Client: The target is a DUF2019 domain-containing protein from Bacillales; DUF marks a domain of unknown function. The binder is a nanobody, and both chains are numbered sequentially, not by an antibody scheme.
Target sequence: MKNDELIEEYVSLIIEQGKAFEDANDKLNNKLDSRAEKIFEKISKSNQLKKMIMYLNHENDYVKFAVASKVYSFEPELSKEALKKVADGDSLLKMVVEITLNEINN
Starting nanobody: QVQLVESGGGLVQAGGSLRLSCAASGSTLSKYVMGWYRQAPGKERELVAAISWSSGTTYYADSVKGRFTISRDNAKNTVYLQMNSLKPEDTAVYYCAAINKTSVGSYWGQGTQVTVSS

Modelled complex:
């Protein structure tokens, strides 16, 4: 399997998960969350974490949030920039991101 | 899994107060931001207030700052929204949500109606 296929699958799951979140579909959301975490473990074990950095600029706010959460430890400034863009947007994640940014700065 | 049950909605006159409760059960809340959202007829669901369960850090939408207070009771696994100085514009169904801090995972309550008469 090509390295980019794991990250593309992860991103696709997060996009679908964002729709489930907005629809308040808890069953689907949690199923997708579990699948995305399993794919992330494969990305991590195959030493592909740095390739995820480019997705901090993805147009989807759920992707920005999820990727920022995963790469923050080694790319904190780029992750904060992505989170600020989510906070400036209109997504239902805005409150979570505002709290996250507040906790990081304090 | 987390189950959320809202209560405390009702009819109140402008200038009045209501206290919403959101009782959580199922699992530990430490990894969640607990939030209140609302949806008025013909409008999209909007953010109201949130609290990080573990840190107690809060967020308020500009439209409710100074009037609404979110809090938590760890012993009861419950989040509260104290709503003071209520306005007709606050009329909506209010939803409680538990949102994972590091993923998009979430749970939603059923909603409770708040109606503010002029």
């Amino acid at each position: 399997m090509k390295n980019d296929e794991l990250i593309e699958e992860y991103v696709s799951l997060i996009i679908e998960q964002g729709k489930a979140f907005e629809d308040a579909n808890d069953k689907l959301n949690n199923k997708l969350d579990s699948r995305a975490e399993k794919i992330f473990e494969k990305i991590s074990k195959s030493n592909q974490l740095k390739k995820m950095i480019m997705y901090l600029n993805h147009e989807n706010d759920y992707v920005k949030f999820a990727v920022a959460s995963k790469v923050y430890s080694f790319e904190p400034e780029l992750s904060k920039e992505a989170l600020k863009k989510v906070a400036d947007g209109d997504s239902l994640l805005k409150m979570v991101v505002e709290i996250t940014l507040n906790e990081i700065n304090n | 899994q987390v189950q959320l049950v809202e209560s405390g909605g009702g009819l109140v006159q402008a200038g009045g107060s209501l206290r919403l409760s959101c009782a959580a059960s199922g699992s530990t809340l430490s990894k969640y931001v607990m939030g209140w959202y609302r949806q008025a007829p013909g409008k999209e669901r909007e953010l109201v207030a949130a609290i990080s369960w573990s840190s107690g850090t809060t967020y308020y939408a500009d439209s409710v700052k100074g009037r609404f207070t979110i809090s938590r009771d760890n012993a009861k696994n419950t989040v509260y929204l104290q709503m003071n100085s209520l306005k007709p514009e606050d009329t909506a169904v209010y939803y409680c949500a538990a949102i994972n801090k590091t993923s998009v995972g979430s749970y939603w309550g059923q909603g409770t109606q708040v109606t503010v008469s002029s």
What does the site look like?

Consultant: It is mostly helical. Target F21, L92, M95, V96 and I99 offer nonpolar surface, while D33, E98 and E103 add negative charge. At the start, the nanobody's V33, Y37, L47 and Y59 cover much of the nonpolar part, S52 and S55 hydrogen-bond to target E103, and the CDR3 loop reaches F21, N29 and D33. Every structure and every verdict here is computed; none is a laboratory measurement.

Client: Start with V33Y+S52N+K101F, one change in each CDR. How does that variant do?

Consultant: It is a poorer predicted binder, so the parent sequence stays. Y33 keeps V33's contacts with target V96 and I99 and adds T100. N52 still hydrogen-bonds to E103, and F101 packs against F65, where K101 made only loose contacts. However, Y37 and A50 lose M95, and T57 loses I99. Perhaps the larger side chains cost more contact nearby than they bring, but the three changes can't be separated.

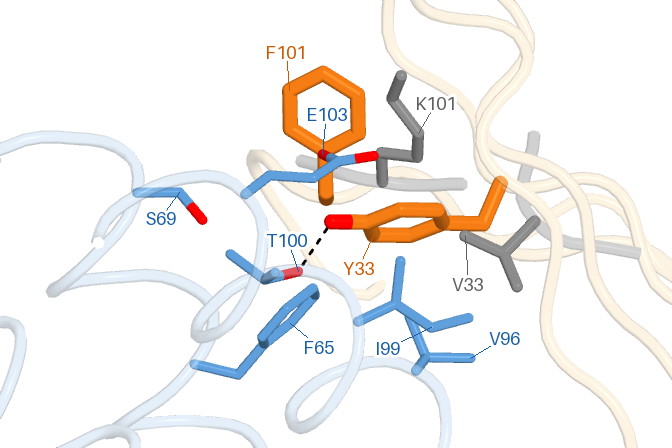
V33Y and K101F, with old side chains in gray, new ones in orange and target residues F65, S69, V96, I99, T100 and E103 in blue. The close-ups each come from a single predicted structure, whose polar contacts are dashed; some don't hold up in repeat predictions, and the text doesn't count them.

Client: Next is G105L, a single change in CDR3.

Consultant: This variant strongly outperforms the parent sequence in silico, and L105 is carried forward. G105 sits near target N29, N30 and D33 but has no side chain to reach them. L105 packs against all three. The likely gain is simple size: leucine fills space that glycine leaves open.

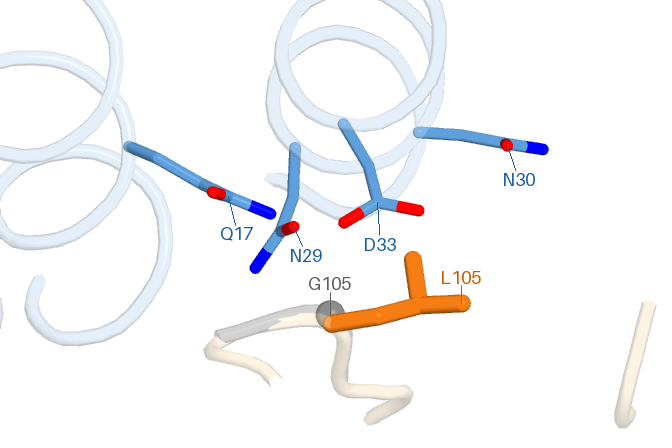
G105L beside target residues Q17, N29, N30 and D33.

Client: What happens with T102S+L105V+S106D, all in CDR3?

Consultant: Predicted binding is greatly reduced, and the parent sequence is kept. T102's backbone hydrogen bond to target S69 disappears, V105 only grazes N30, and D106 loses S106's contacts with F21 and N29. The whole nanobody also shifts, costing Y37 its hold on L92 and M95. Valine's smaller size may contribute, but the blame can't be divided among the three.

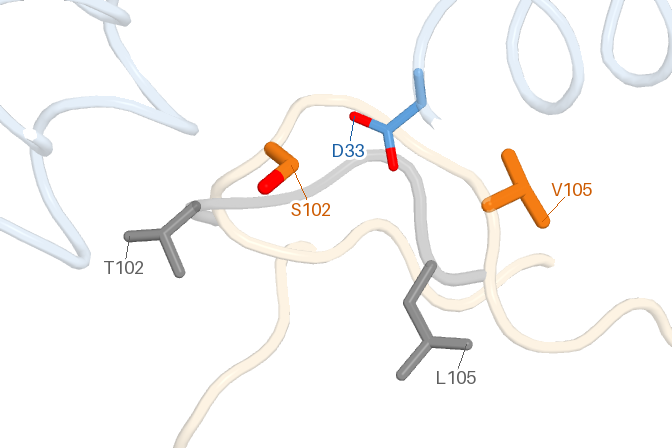
L105V and T102S near target residue D33, with the old binder laid onto the new pose.

Client: And T102S+S106R+Y107V, again in CDR3?

Consultant: The variant is a far poorer predicted binder, so nothing is carried forward. R106 still packs against target F21 and adds Y62, yet V107 loses the contact Y107 made with D26. The backbone bond to S69 passes from residue 102 to K101, and V104 loses its own backbone bond to N29. Valine is probably too short to replace tyrosine's contact, though that alone need not explain so large a drop.

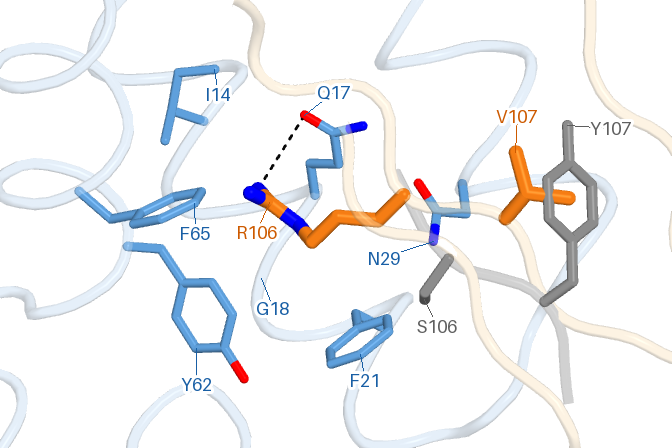
S106R and Y107V, with target residues I14, Q17, G18, F21, N29, Y62 and F65.

Client: Now S52E, alone in CDR2.

Consultant: It underperforms the parent sequence in silico, and S52 stays. S52 hydrogen-bonds to target E103. E52 packs against I99 and E103 instead, which sets two negative charges close together. Repulsion between them is the likely cause.

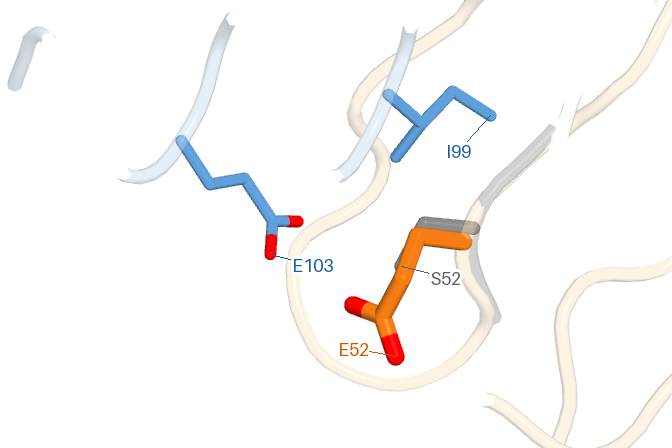
S52E beside target residues I99 and E103.

Client: How about T57M in CDR2 with L105Q and S106Y in CDR3?

Consultant: Predicted binding is much reduced, and the parent sequence stands. Y106 touches far more of the target than S106 did, including Q17, Y62, F65 and L93. Against that, Q105 keeps only D33 of L105's three partners, M57 trades I99 for N102 and E103, and the backbone bonds from T102 to S69 and V104 to N29 are lost. More contact at one position evidently doesn't guarantee a better prediction; which change does the harm is unresolved.

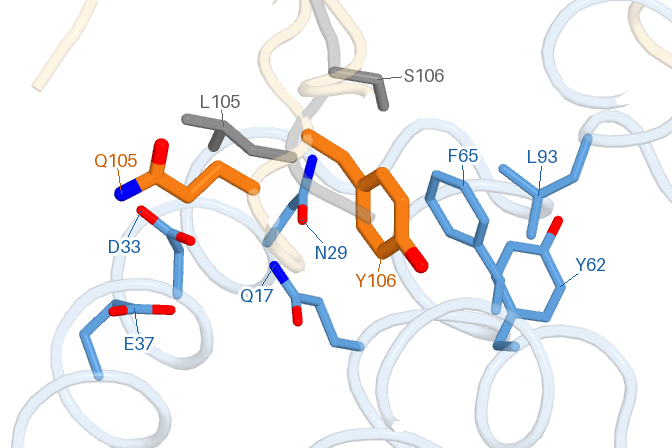
S106Y and L105Q, with target residues Q17, N29, D33, E37, Y62, F65 and L93.

Client: Then S55T in CDR2 with I99Q and S103T in CDR3.

Consultant: This one is a better predicted binder, and all three changes join the parent sequence. T55 keeps S55's contacts with target E103. Q99 holds F21 and V96 but gives up M95, while T103 hydrogen-bonds to D33, which S103 only brushed in the previous parent sequence. Elsewhere, R45 gains a hydrogen bond to the backbone of E22 and packs against L92, whereas Y59 loses M95 and I99. With contacts moving both ways, no single change can be credited.

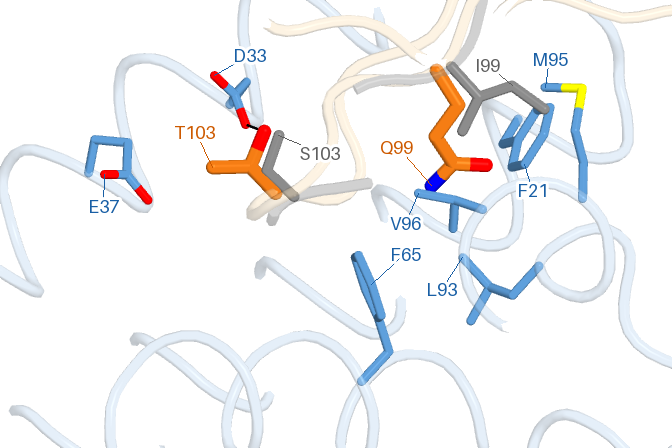
I99Q and S103T, with target residues F21, D33, E37, F65, L93, M95 and V96.

Client: Try S106Y on its own.

Consultant: Alone, it makes a far poorer predicted binder, so S106 remains. Y106 still packs against target F21 but loses the hydrogen bond to N29. R45 lets go of E22 and L92, and W108 loses its bond to the backbone of F21. The bulky ring probably disturbs its neighbors.

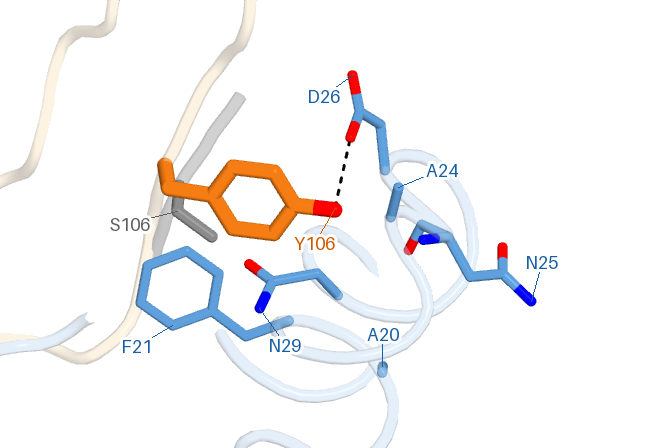
S106Y, with target residues A20, F21, A24, N25, D26 and N29.

Client: And S106N at the same position?

Consultant: Predicted binding is essentially unchanged, and the parent sequence is retained. N106 packs against target F21 as S106 did, but without the hydrogen bond to N29. That bond therefore seems to count for little in the prediction, which points to size as the problem with tyrosine.

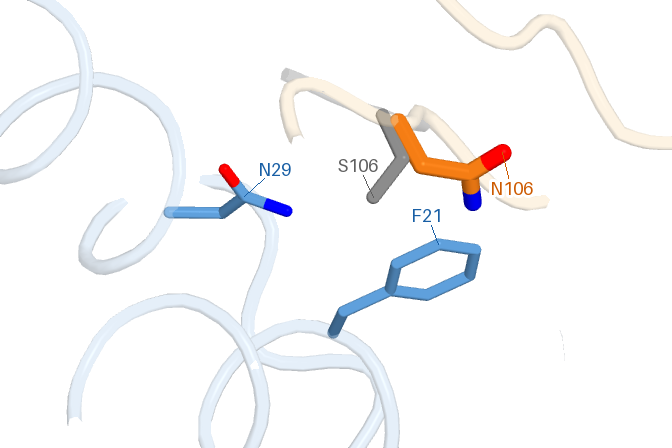
S106N beside target residues F21 and N29.

Client: Back to CDR2 with S52Y.

Consultant: The variant strongly underperforms in silico; S52 is kept. Y52 packs against target I99 and E103 but gives up the hydrogen bond to E103. T57 picks up a bond to E103, while R45 loses E22 and L92 and L47 loses K94. Tyrosine is probably too large to fit here without upsetting the surrounding contacts.

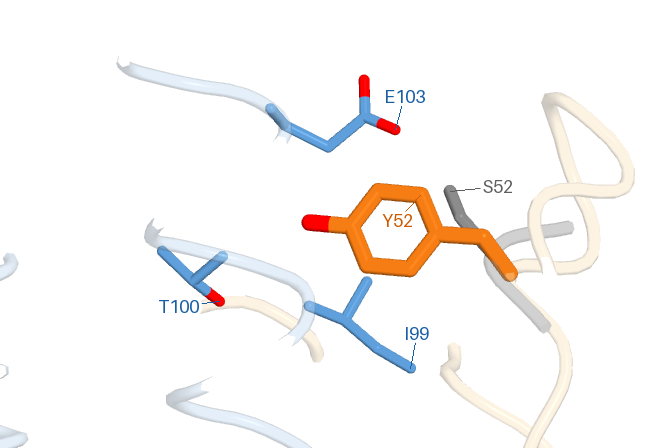
S52Y beside target residues I99, T100 and E103.

Client: What about A97Y+K101V+S106Y in CDR3?

Consultant: It is a much poorer predicted binder, and the parent sequence stays. A97 packs against target M95, but Y97 merely grazes V96. V101 cannot keep the salt bridge K101 forms with E103. Since S106Y alone already does badly, it could account for much of the loss, leaving the other two changes unjudged.

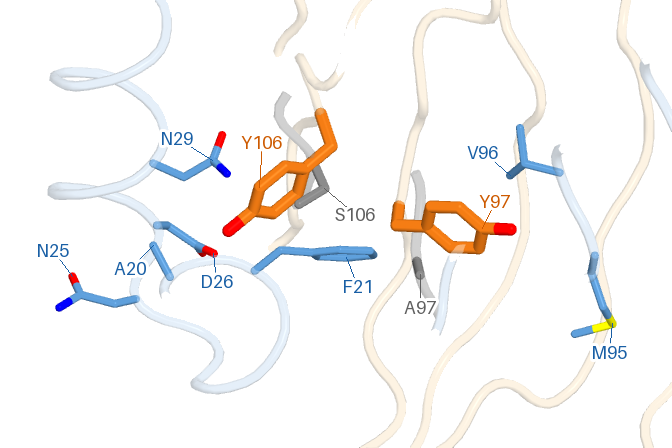
S106Y and A97Y, with target residues A20, F21, N25, D26, N29, M95 and V96.

Client: M34L, in CDR1?

Consultant: No real difference is predicted, so M34 stays. Both side chains have only a loose contact with target M95. Swapping one nonpolar residue for another of similar size at the edge of the interface would be expected to matter little.

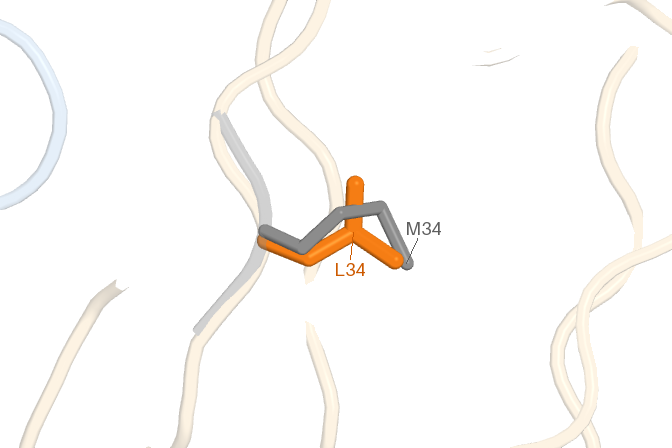
M34L, with no target residue close enough to be drawn.

Client: Consider I51R in CDR2 with L105I and S106T in CDR3.

Consultant: Predicted binding falls sharply, and none of the three is adopted. R51 touches nothing steadily. I105 only skims target N29 and N30, where L105 packs firmly, and T106 keeps F21 but not the bond to N29. T103 also loses D33, and R45 loses E22 and L92. Isoleucine's different branching may suit the spot less well, but the combination hides each change's share.

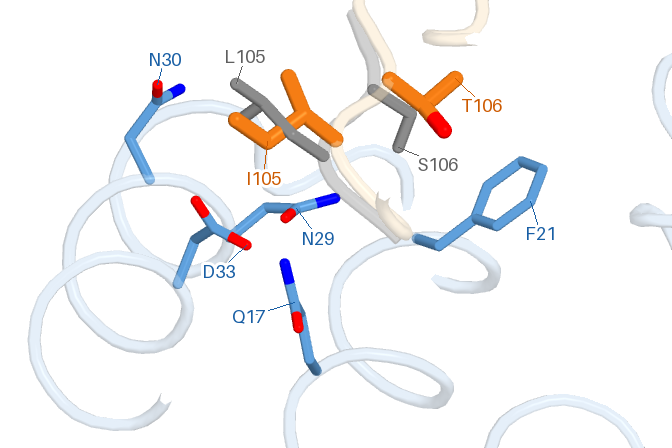
L105I and S106T, with target residues Q17, F21, N29, N30 and D33.

Client: Y59W, in CDR2?

Consultant: It scores about level with the parent sequence as a predicted binder, and Y59 is kept. Y59 packs against target E98. W59 does too, adding a hydrogen bond there and contacts with M95 and I99. Meanwhile, R45 loses E22 and L92, and V33 loses M95. The gains and losses may simply cancel.

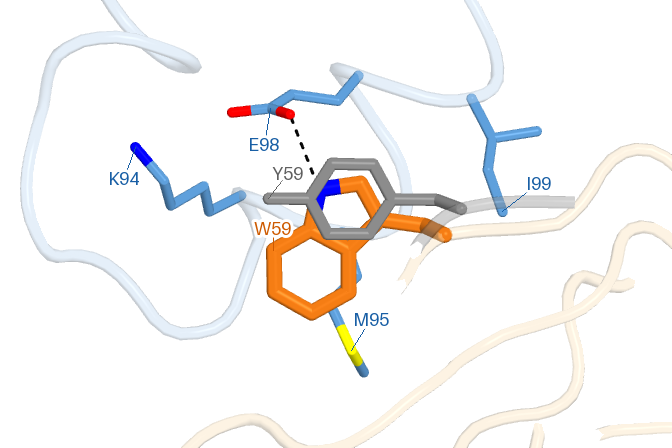
Y59W, with target residues K94, M95, E98 and I99.

Client: And Q99K, in CDR3?

Consultant: That is a poorer predicted binder, so Q99 stays. K99 keeps target F21 and V96 and even adds M95. R45 loses E22 and L92, but the same happens with Y59W at no predicted cost. A likelier reason is the positive charge placed against nonpolar side chains.

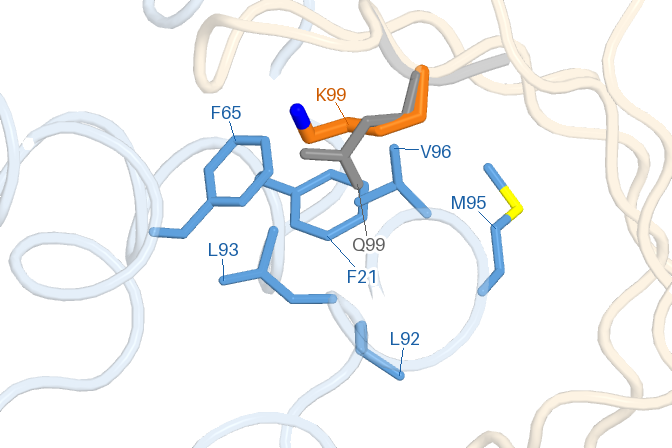
Q99K, with target residues F21, F65, L92, L93, M95 and V96.

Client: Last, K101R+T103S+S106G, all in CDR3.

Consultant: Predicted binding is unchanged, and the parent sequence holds. R101 keeps the salt bridge with target E103, and S103 keeps the hydrogen bond to D33. G106 barely touches F21 and N29. The like-for-like swaps probably preserve what matters, and a small residue at 106 again appears tolerable.

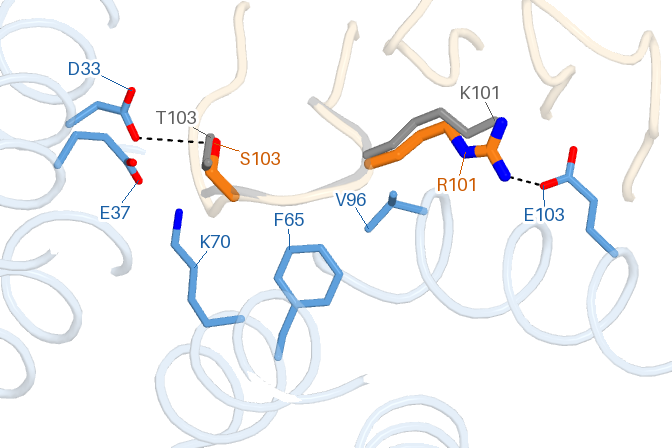
K101R and T103S, with target residues D33, E37, F65, K70, V96 and E103.

Client: So where does that leave the design?

Consultant: The best design is the parent sequence carrying G105L, S55T, I99Q and S103T. It is a far better predicted binder than the starting nanobody.
Final nanobody: QVQLVESGGGLVQAGGSLRLSCAASGSTLSKYVMGWYRQAPGKERELVAAISWSTGTTYYADSVKGRFTISRDNAKNTVYLQMNSLKPEDTAVYYCAAQNKTTVLSYWGQGTQVTVSS

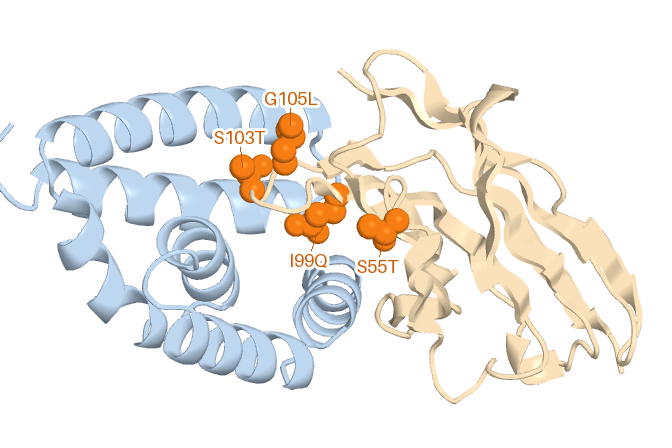
The whole final complex, with the target in pale blue, the binder in pale orange and the side chains that differ from the start as orange spheres.

Client: What does this target want from a binder?

Consultant: The predictions favor leucine at 105, packed against target N29, N30 and D33. Glycine is much poorer there, and valine, glutamine and isoleucine appear only in losing combinations. Position 106, beside F21, favors a small residue: serine and asparagine are level, glycine is tolerated in combination, and tyrosine is harmful on its own.

Around target E103, the predictions favor a small hydrogen-bonding side chain at 52, with serine or threonine at 55. Glutamate at 52 brings like charges together, and tyrosine there does worse still. Lysine or arginine at 101 can pair with E103; phenylalanine and valine lack that charge, though they were tried only alongside other changes. Threonine or serine at 103 can reach D33.

At 99, against F21 and V96, uncharged glutamine is favored over lysine, while its edge over isoleucine is uncertain because that change came with two others. V33, Y37, L47 and A50 cover the nonpolar surface around L92, M95 and I99, and are best left undisturbed. Above all, avoid judging a change by its own new contacts: several large side chains gain contacts here and still make poorer predicted binders.